# Fitting an antibody Fv to a phosphoribosylaminoimidazole synthetase

This site mixes exposed aromatic rings with acidic side chains and open loop backbone. A binder has to cover the rings while supplying partners for any polar groups it buries. The target is a phosphoribosylaminoimidazole synthetase from Pseudonocardiaceae, possibly a single domain of it.

Target: MIVRCIFNTGEQIGLLEHGLHFGDQTRFEVKVGTKYPVYGMSMFNRGLTALIRGETERPNWYPIELFEVVDGGLPAKWRFATRDEGESWTQAIWGYPELVDDPGHADALIEREVEALTVFAAQVGARHEEFRGE

Starting Fv: VH: EVQLLESGGGLEQPGGSLRLSCVVSGFTFSSYDMNWVRQAPGKGLEWVAIIRPGGSRTYHADSVKGRFTISRDDSKNTLFLQMNNLRAEDTAVYYCTTPTPSYYNRALLFWGQGTLVTVSS VL: DIVMTQSPLSLPVSPGEPASISCRSTQSVVMFGVNSLDWYLQKPGQSPQLLIYLASSRASGVPDRFSGSGSGTYFTLKISRVEAEDFGVYYCVQSGVYPSTFGQGTKLEIK

The predicted pose of the binder on its target:
């Protein structure tokens, strides 16, 4: 899945009551007009988010409302899982196998743990090899 | 209404132990990060520890690592801090505090009133 | 650890005057695709209260005379017109990397 950034502030998407806890003046480090590959998705606190390597070149979760979908195709090896809402704020998650099947991988990405970042970097590289092999 | 109520503070000797508790109401406790933050008398704020939902991940400040253990009992909506091998520099008001759940925002929105721990010989 | 340095440490002002407090970090606090920098006010005898989160967003119920700005390693809290209820100690905090780290505090006091 490939998306194009159309907004980069909370005010532009106006979704403060959707449980994605940011304010109108929050600025997201993504560039309007730029296309980004999506490496995973989550339903977090009833808000849909996408895992993207934005302008910081690190994996971050962004509200889907910042983007328009320009290629809706999902990578063939993606997996999907639901989560018990009572045990986490993530209700569903899907993306590359380690993101879904490895407990704690998503949290380890947020905490910038070296092993998790290495797994993510391999997914970025695999996406580039896939495009070259077309 | 959100309430965080700390207890278990008091006077203790160096090398002693205390267990702090924080009883929480007004939100689904099991889904929230929970923190301890302390403030020595006349001093600034110092983060002590965090425990993630489900208790699978904990982080402690270096100043307390190996001596303090954060834990939670989600069935009782209660956060704990086990404080062992107490030192005079652990004297502080200890706050129970939590953010709202967010990928982005870890700002500490809800604060208890604090419980005083005094460590002196 | 990321060190947070506030300036000034003491700021005497009269009610009705503006105030400005700076906060500098030893490393970028851009985490999660946003600036993980928060501001707290602790009034005498009270628990800290959140004023600004994510560098520039006001917490619920915080008056619009408070504004936050900055990105990366340098941040500013401004009060356009100080009121009597604004006196106390202000803290900046990075909350993106463990351990979360507080600035030393800035005491806003009556001139």
């Amino acid at each position: 899945m490939i998306v194009r950034c159309i907004f980069n502030t909370g005010e532009q998407i106006g979704l403060l009551e959707h449980g994605l806890h940011f304010g109108d003046q929050t600025r997201f480090e993504v560039k309007v007009g730029t296309k980004y590959p999506v490496y995973g998705m989550s339903m977090f606190n009833r808000g849909l988010t996408a895992l993207i390597r934005g302008e910081t070149e690190r994996p971050n979760w962004y509200p889907i409302e910042l983007f328009e979908v320009v290629d809706g195709g999902l990578p063939a090896k993606w997996r999907f899982a639901t989560r018990d809402e009572g045990e986490s704020w993530t209700q569903a998650i899907w993306g590359y196998p380690e993101l879904v099947d490895d407990p704690g991988h998503a949290d380890a990405l947020i905490e910038r743990e070296v092993e998790a970042l290495t797994v993510f970097a391999a997914q970025v590289g695999a996406r580039h090899e896939e495009f070259r092999g077309e | 209404e959100v309430q965080l109520l700390e207890s278990g503070g008091g006077l203790e000797q160096p090398g002693g132990s205390l267990r702090l508790s924080c009883v929480v109401s007004g939100f689904t406790f099991s889904s929230y990060d929970m923190n301890w933050v302390r403030q020595a008398p006349g001093k600034g704020l110092e983060w002590v520890a965090i425990i993630r939902p489900g208790g699978s991940r904990t982080y402690h400040a270096d100043s307390v690592k190996g001596r303090f253990t954060i834990s939670r009992d989600d069935s009782k909506n209660t956060l704990f801090l086990q404080m062992n091998n107490l030192r005079a520099e652990d004297t502080a008001v200890y706050y129970c505090t939590t953010p709202t759940p967010s990928y982005y925002n870890r700002a500490l929105l809800f604060w208890g009133q604090g419980t005083l721990v005094t460590v002196s010989s | 650890d990321i060190v947070m340095t506030q300036s000034p440490l003491s700021l005497p002002v009269s009610p009705g005057e503006p105030a400005s407090i700076s906060c500098r970090s030893t490393q970028s606090v851009v985490m999660f695709g946003v600036n993980s920098l928060d501001w707290y006010l602790q009034k005498p005898g009270q628990s800290p209260q959140l004023l600004i989160y994510l560098a520039s967003s006001r917490a619920s119920g915080v008056p619009d005379r408070f504004s936050g700005s900055g990105s990366g390693t340098y941040f500013t809290l401004k009060i356009s017109r100080v009121e009597a209820e604004d006196f106390g100690v202000y803290y900046c905090v990075q909350s993106g990397v463990y351990p979360s780290t507080f600035g030393q505090g800035t005491k806003l006091e009556i001139k």

All structures and binding outcomes here are computed, not measured. HC and LC mark the binder's heavy and light chains, each numbered sequentially, and residues without a chain label belong to the target. The template is the best design so far, beginning with the starting Fv.

## Round 1

If HC Ser102→Val and HC Arg106→Met are made, binding is likely to be far poorer. In the template, HC Ser102 hydrogen-bonds to the His21 backbone and HC Arg106 forms a salt bridge with Glu111. Neither nonpolar replacement can do the same, and the variant has no reliable pose. The changes cannot be judged separately.

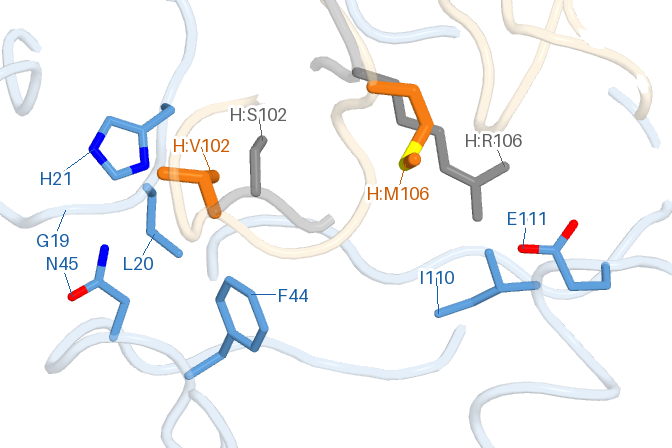
HC Ser102→Val and HC Arg106→Met overlaid on the earlier pose near His21 and Glu111, with old side chains gray, new ones orange and target residues blue. Dashes in these pictures mark polar contacts in a single prediction; the description keeps to bonds found in a majority of the models.

## Round 2

Following HC Ser30→Thr and HC Arg57→Thr, the complex shows impaired predicted binding. HC Ser30 only grazes Gly86, whereas HC Arg57 hydrogen-bonds to the Gly104 backbone, lies against Asp107 and pairs with Glu113. Threonine lacks that reach and charge, a plausible cause, though the new pose is too uncertain to check.

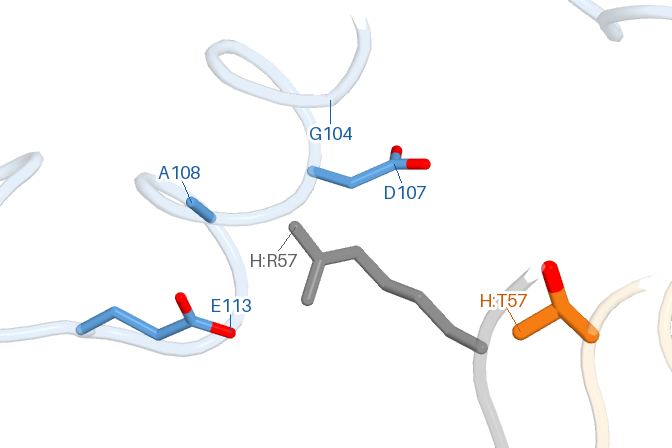
HC Arg57→Thr beside Gly104, Asp107 and Glu113.

## Round 3

Following LC Met31→Ser and LC Val34→Ala, the binder is predicted to bind more strongly. LC position 31 stays at the edge of the interface, and LC Ala34 keeps the contact with Phe28 while giving up Thr26. LC Val30 gains a backbone hydrogen bond to Arg112, and LC Asn35 bonds to Glu29. HC Arg57 takes over the Asp107 salt bridge from HC Arg52, while HC Pro101 and HC Tyr103 lose some contact. Smaller side chains may let LC CDR1 settle better. The pair enters the template.

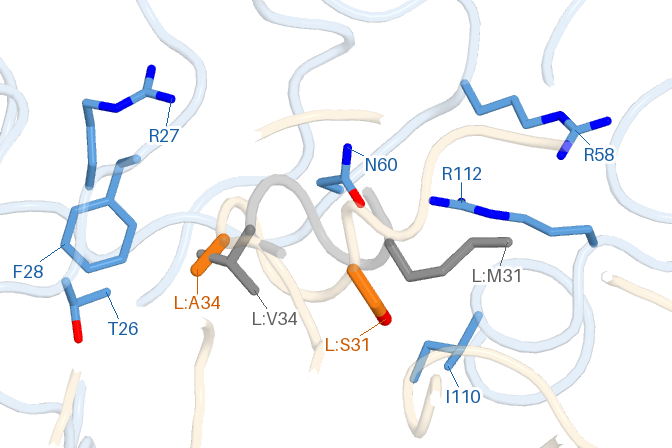
LC Met31→Ser and LC Val34→Ala near Thr26, Phe28, Asn60 and Arg112.

## Round 4

If LC Ser31→Ile and LC Tyr98→His are made, binding is likely to be poorer. LC Ile31 remains marginal, and LC His98 keeps the tyrosine's packing and backbone hydrogen bond with Glu111. The HC Arg57 salt bridge to Asp107 disappears, but the local contacts do not explain the decline.

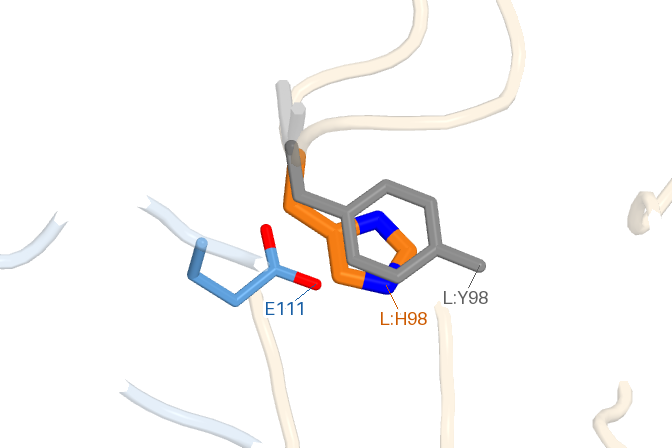
LC Tyr98→His beside Glu111.

## Round 5

Following LC Tyr53→Lys, the complex shows severely impaired predicted binding. This framework tyrosine only brushes Phe22 and Gly23, yet with lysine no dependable pose emerges. The ring may support neighbouring binder loops, or a charge may sit badly beside Phe22.

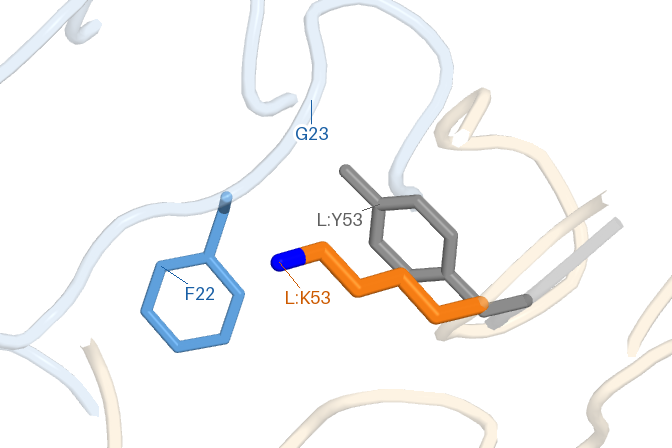
LC Tyr53→Lys near Phe22 and Gly23.

## Round 6

Following LC Tyr53→Gln and LC Ser56→Lys, the binder is expected to bind far more weakly. Its placement becomes uncertain, and the serine hydroxyl that bonds to the Gln25 backbone is gone. Neutral glutamine shares lysine's poor showing at LC position 53, which hints that the ring matters, although the second change clouds the comparison.

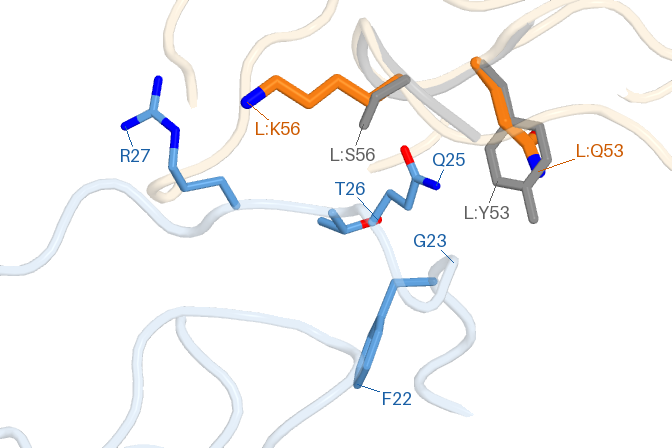
LC Tyr53→Gln and LC Ser56→Lys overlaid on the earlier pose near Phe22, Gly23 and Gln25.

## Round 7

If LC Asn35→Phe and LC Tyr98→Phe are made, binding is likely to be much poorer. Phenylalanine cannot replace the hydrogen bond from LC Asn35 to Glu29. At LC position 98 it could in principle keep the packing and backbone bond with Glu111. That casts suspicion on the first change, but there is no trustworthy pose to confirm it.

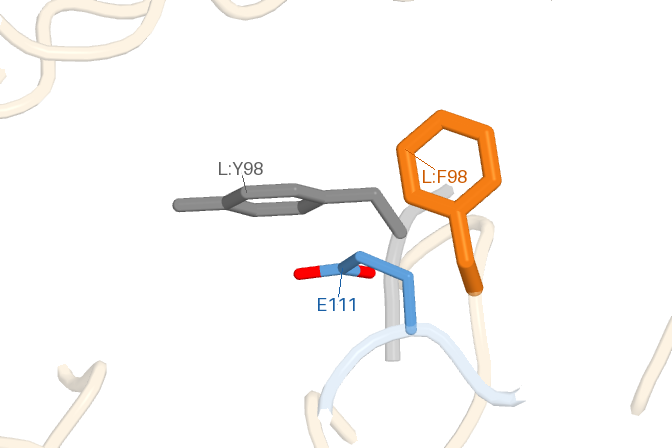
LC Tyr98→Phe beside Glu111.

## Round 8

Following HC Pro53→His and HC Arg106→Leu, the complex shows greatly impaired predicted binding. HC Pro53 hardly meets Glu87 and Trp89, though it may shape HC CDR2. Leucine cannot form the HC Arg106 salt bridge with Glu111. As in round 1, the pose is unresolved and a second change prevents blaming the arginine's loss alone.

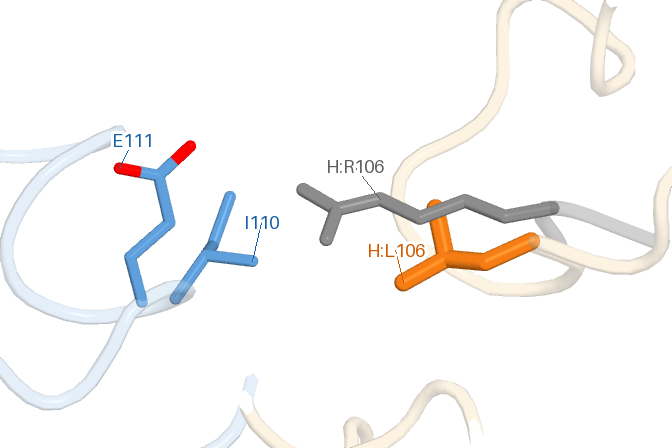
HC Arg106→Leu near Ile110 and Glu111.

## Round 9

Following LC Tyr98→Arg, the binder is predicted to bind more weakly. The arginine forms a salt bridge with Glu111 in place of the tyrosine's packing and backbone hydrogen bond. The Asp107 salt bridge passes back to HC Arg52, HC Tyr59 bonds to Glu113, and HC Pro101 returns to Trp89. These gains apparently do not make up for the tyrosine's fit.

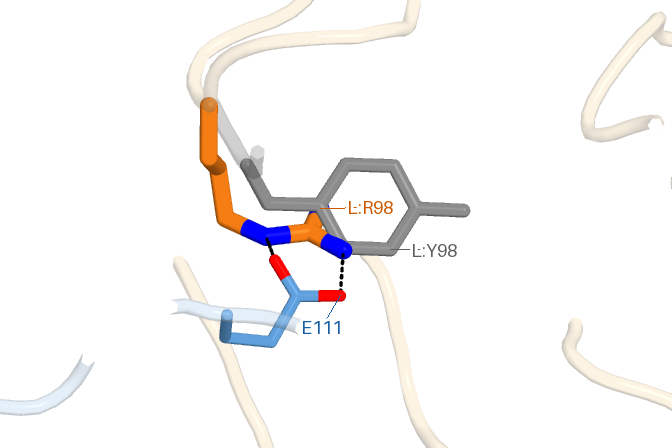
LC Tyr98→Arg beside Glu111.

## Round 10

If HC Tyr103→Ala and LC Gly33→Asp are made, binding is likely to be far poorer. In the template, HC Tyr103 skims Phe44 and LC Gly33 makes a backbone-to-backbone hydrogen bond with Glu29. Aspartate would add bulk and a like charge near that glutamate, while alanine removes a large ring. Either could explain why the variant finds no clear pose.

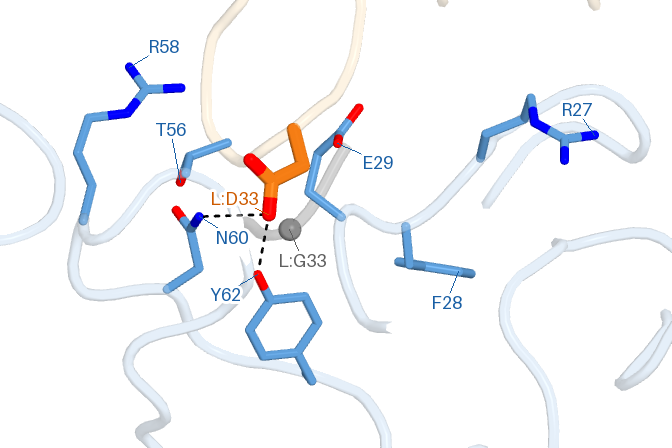
LC Gly33→Asp near Phe28, Glu29 and Asn60.

## Round 11

Following HC Tyr103→Trp and LC Val97→Lys, the complex shows impaired predicted binding. The tryptophan packs more fully, against Phe44, Trp61 and Ile110, and HC Pro101 and HC Tyr104 also gain contact. However, LC Lys97 loses the valine's packing on Glu111 and finds no steady partner despite its opposite charge. That loss may outweigh the gains, but tryptophan is not tested alone.

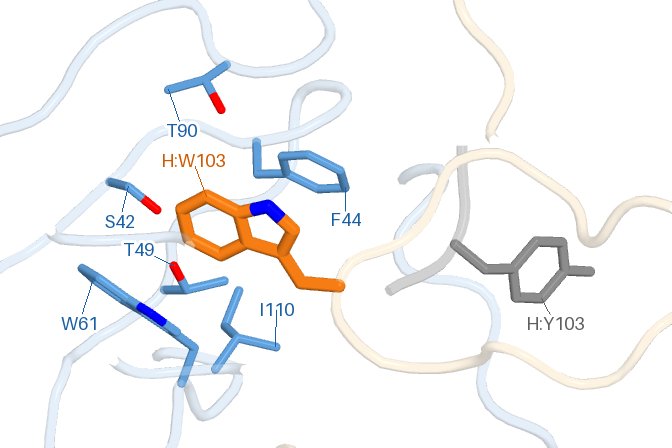
HC Tyr103→Trp near Phe44, Trp61 and Ile110, with the old binder overlaid on the new pose.

## Round 12

Following LC Pro99→Ser, the binder is predicted to bind much more strongly. Proline makes no lasting target contact and has no backbone NH to donate. Serine hydrogen-bonds to Glu111 through both backbone and side chain, which probably drives the gain. HC Arg52 regains Asp107, and HC Tyr103 packs against and bonds to Thr49. The HC Arg106 salt bridge with Glu111 is lost, so it appears dispensable here. LC Ser99 joins the template.

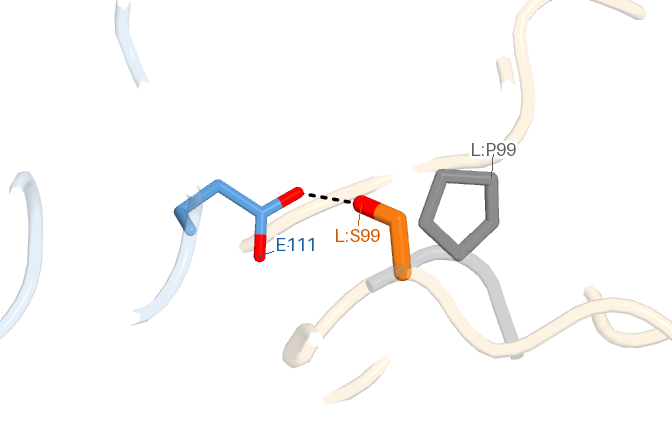
LC Pro99→Ser beside Glu111.

## Round 13

If LC Ser57→Arg is made, binding is likely to be poorer. The serine's hydrogen bond to Thr26 gives way to one from arginine to the His21 backbone. The heavy chain gains packing on Trp89 and Phe44, but HC Tyr103 leaves Thr49 and HC Tyr104 leaves Pro63. The longer side chain seems to shift the binder into a less favorable fit.

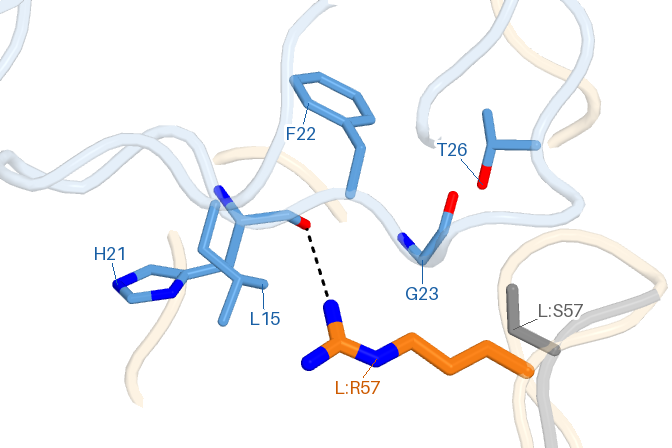
LC Ser57→Arg near His21 and Thr26.

## Round 14

Following HC Tyr104→Phe and LC Leu54→Phe, the complex shows essentially unchanged predicted binding. Both positions still cover Phe22. HC Phe104 trades Pro63 for Thr49, which HC Tyr103 no longer contacts. Nonpolar coverage of Phe22 may matter more than the exact side chains. The template stays as it is.

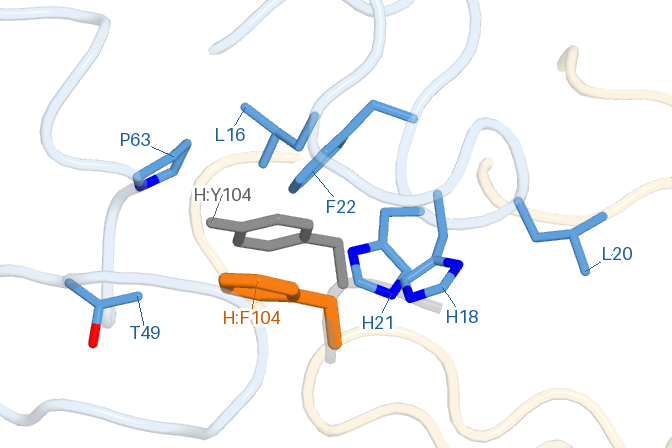
HC Tyr104→Phe near Phe22, Thr49 and Pro63.

## Round 15

Following LC Ser31→His, the binder is expected to bind far more weakly. Like serine, histidine makes only glancing contact with Asn60, Ile110 and Arg112, and the lost HC Tyr103 hydrogen bond to Thr49 hardly explains so large a drop. Methionine and isoleucine here also appear in weaker designs, suggesting that this loop prefers a small residue.

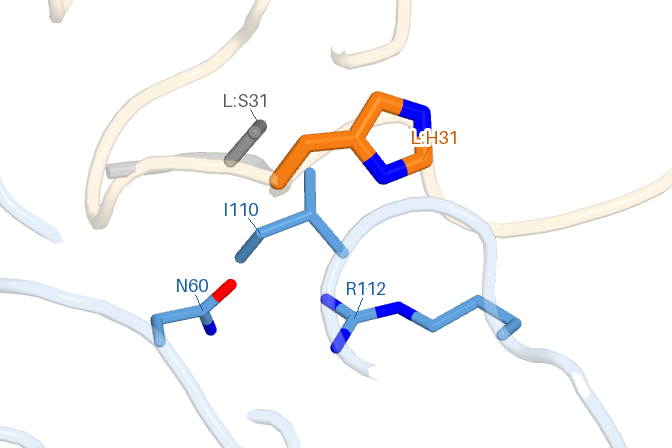
LC Ser31→His near Asn60, Ile110 and Arg112.

## Round 16

If LC Val97→Ile and LC Tyr98→Arg are made, binding is likely to be much poorer. In this template, LC Val97 rests on Glu111 and Arg112. LC Tyr98 lies across Asp107, Ile110 and Glu111, hydrogen-bonding to both acids. The variant cannot be placed with confidence. Round 9 points toward the arginine, although isoleucine may contribute.

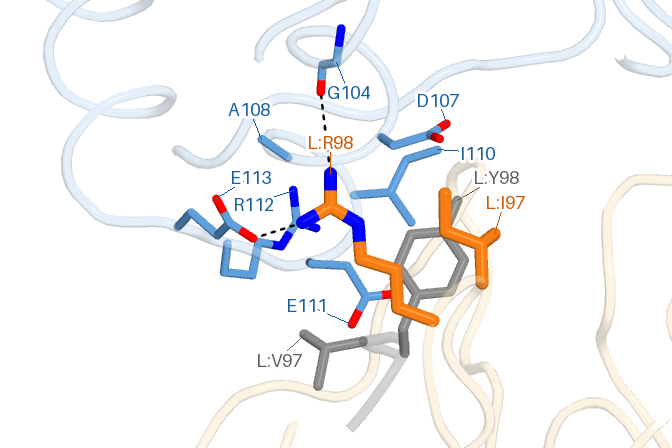
LC Val97→Ile and LC Tyr98→Arg near Asp107, Ile110, Glu111 and Arg112.

## The final design

The best design is the round 12 template, carrying LC Met31→Ser, LC Val34→Ala and LC Pro99→Ser. Its predicted binding is far better than that of the starting Fv, and its modelled interface is moderately confident.

Final Fv: VH: EVQLLESGGGLEQPGGSLRLSCVVSGFTFSSYDMNWVRQAPGKGLEWVAIIRPGGSRTYHADSVKGRFTISRDDSKNTLFLQMNNLRAEDTAVYYCTTPTPSYYNRALLFWGQGTLVTVSS VL: DIVMTQSPLSLPVSPGEPASISCRSTQSVVSFGANSLDWYLQKPGQSPQLLIYLASSRASGVPDRFSGSGSGTYFTLKISRVEAEDFGVYYCVQSGVYSSTFGQGTKLEIK

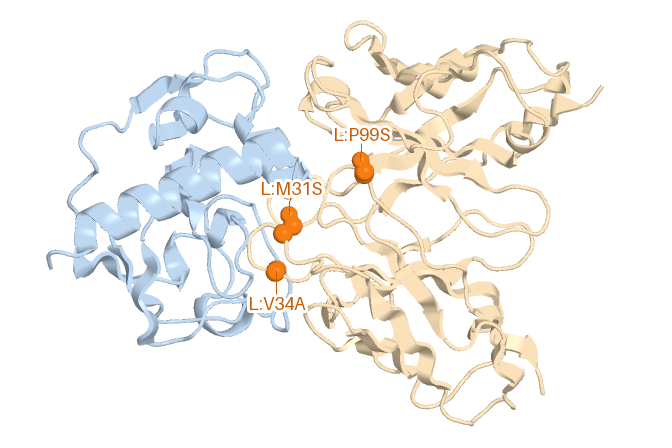
The whole final complex, with the target pale blue, the binder pale orange and side chains that differ from the start as orange spheres.

## What this target wants

The predictions favor a close, neutral fit around Glu111, with valine at LC 97 and tyrosine at LC 98 for packing, and serine at LC 99 for hydrogen bonds. Positive charge is better placed at HC Arg52 and HC Arg57, which pair with Asp107.

In LC CDR1, they favor small residues at positions 31 and 34, LC Phe32 against Trp61 and Ile110, and LC Gly33 and LC Asn35 bonding to Glu29. Short hydroxyl side chains at LC 56 and 57 suit the Gln25 backbone and Thr26. Phe22 takes nonpolar cover from HC 104 and LC 54, while HC Tyr103 meets Phe44 and Thr49.

The predictions argue against adding bulk at LC 31, replacing the LC Tyr53 ring, or putting long cationic side chains at LC 57, 97 or 98. An opposite charge beside an acid is not enough if it costs packing and backbone hydrogen bonds.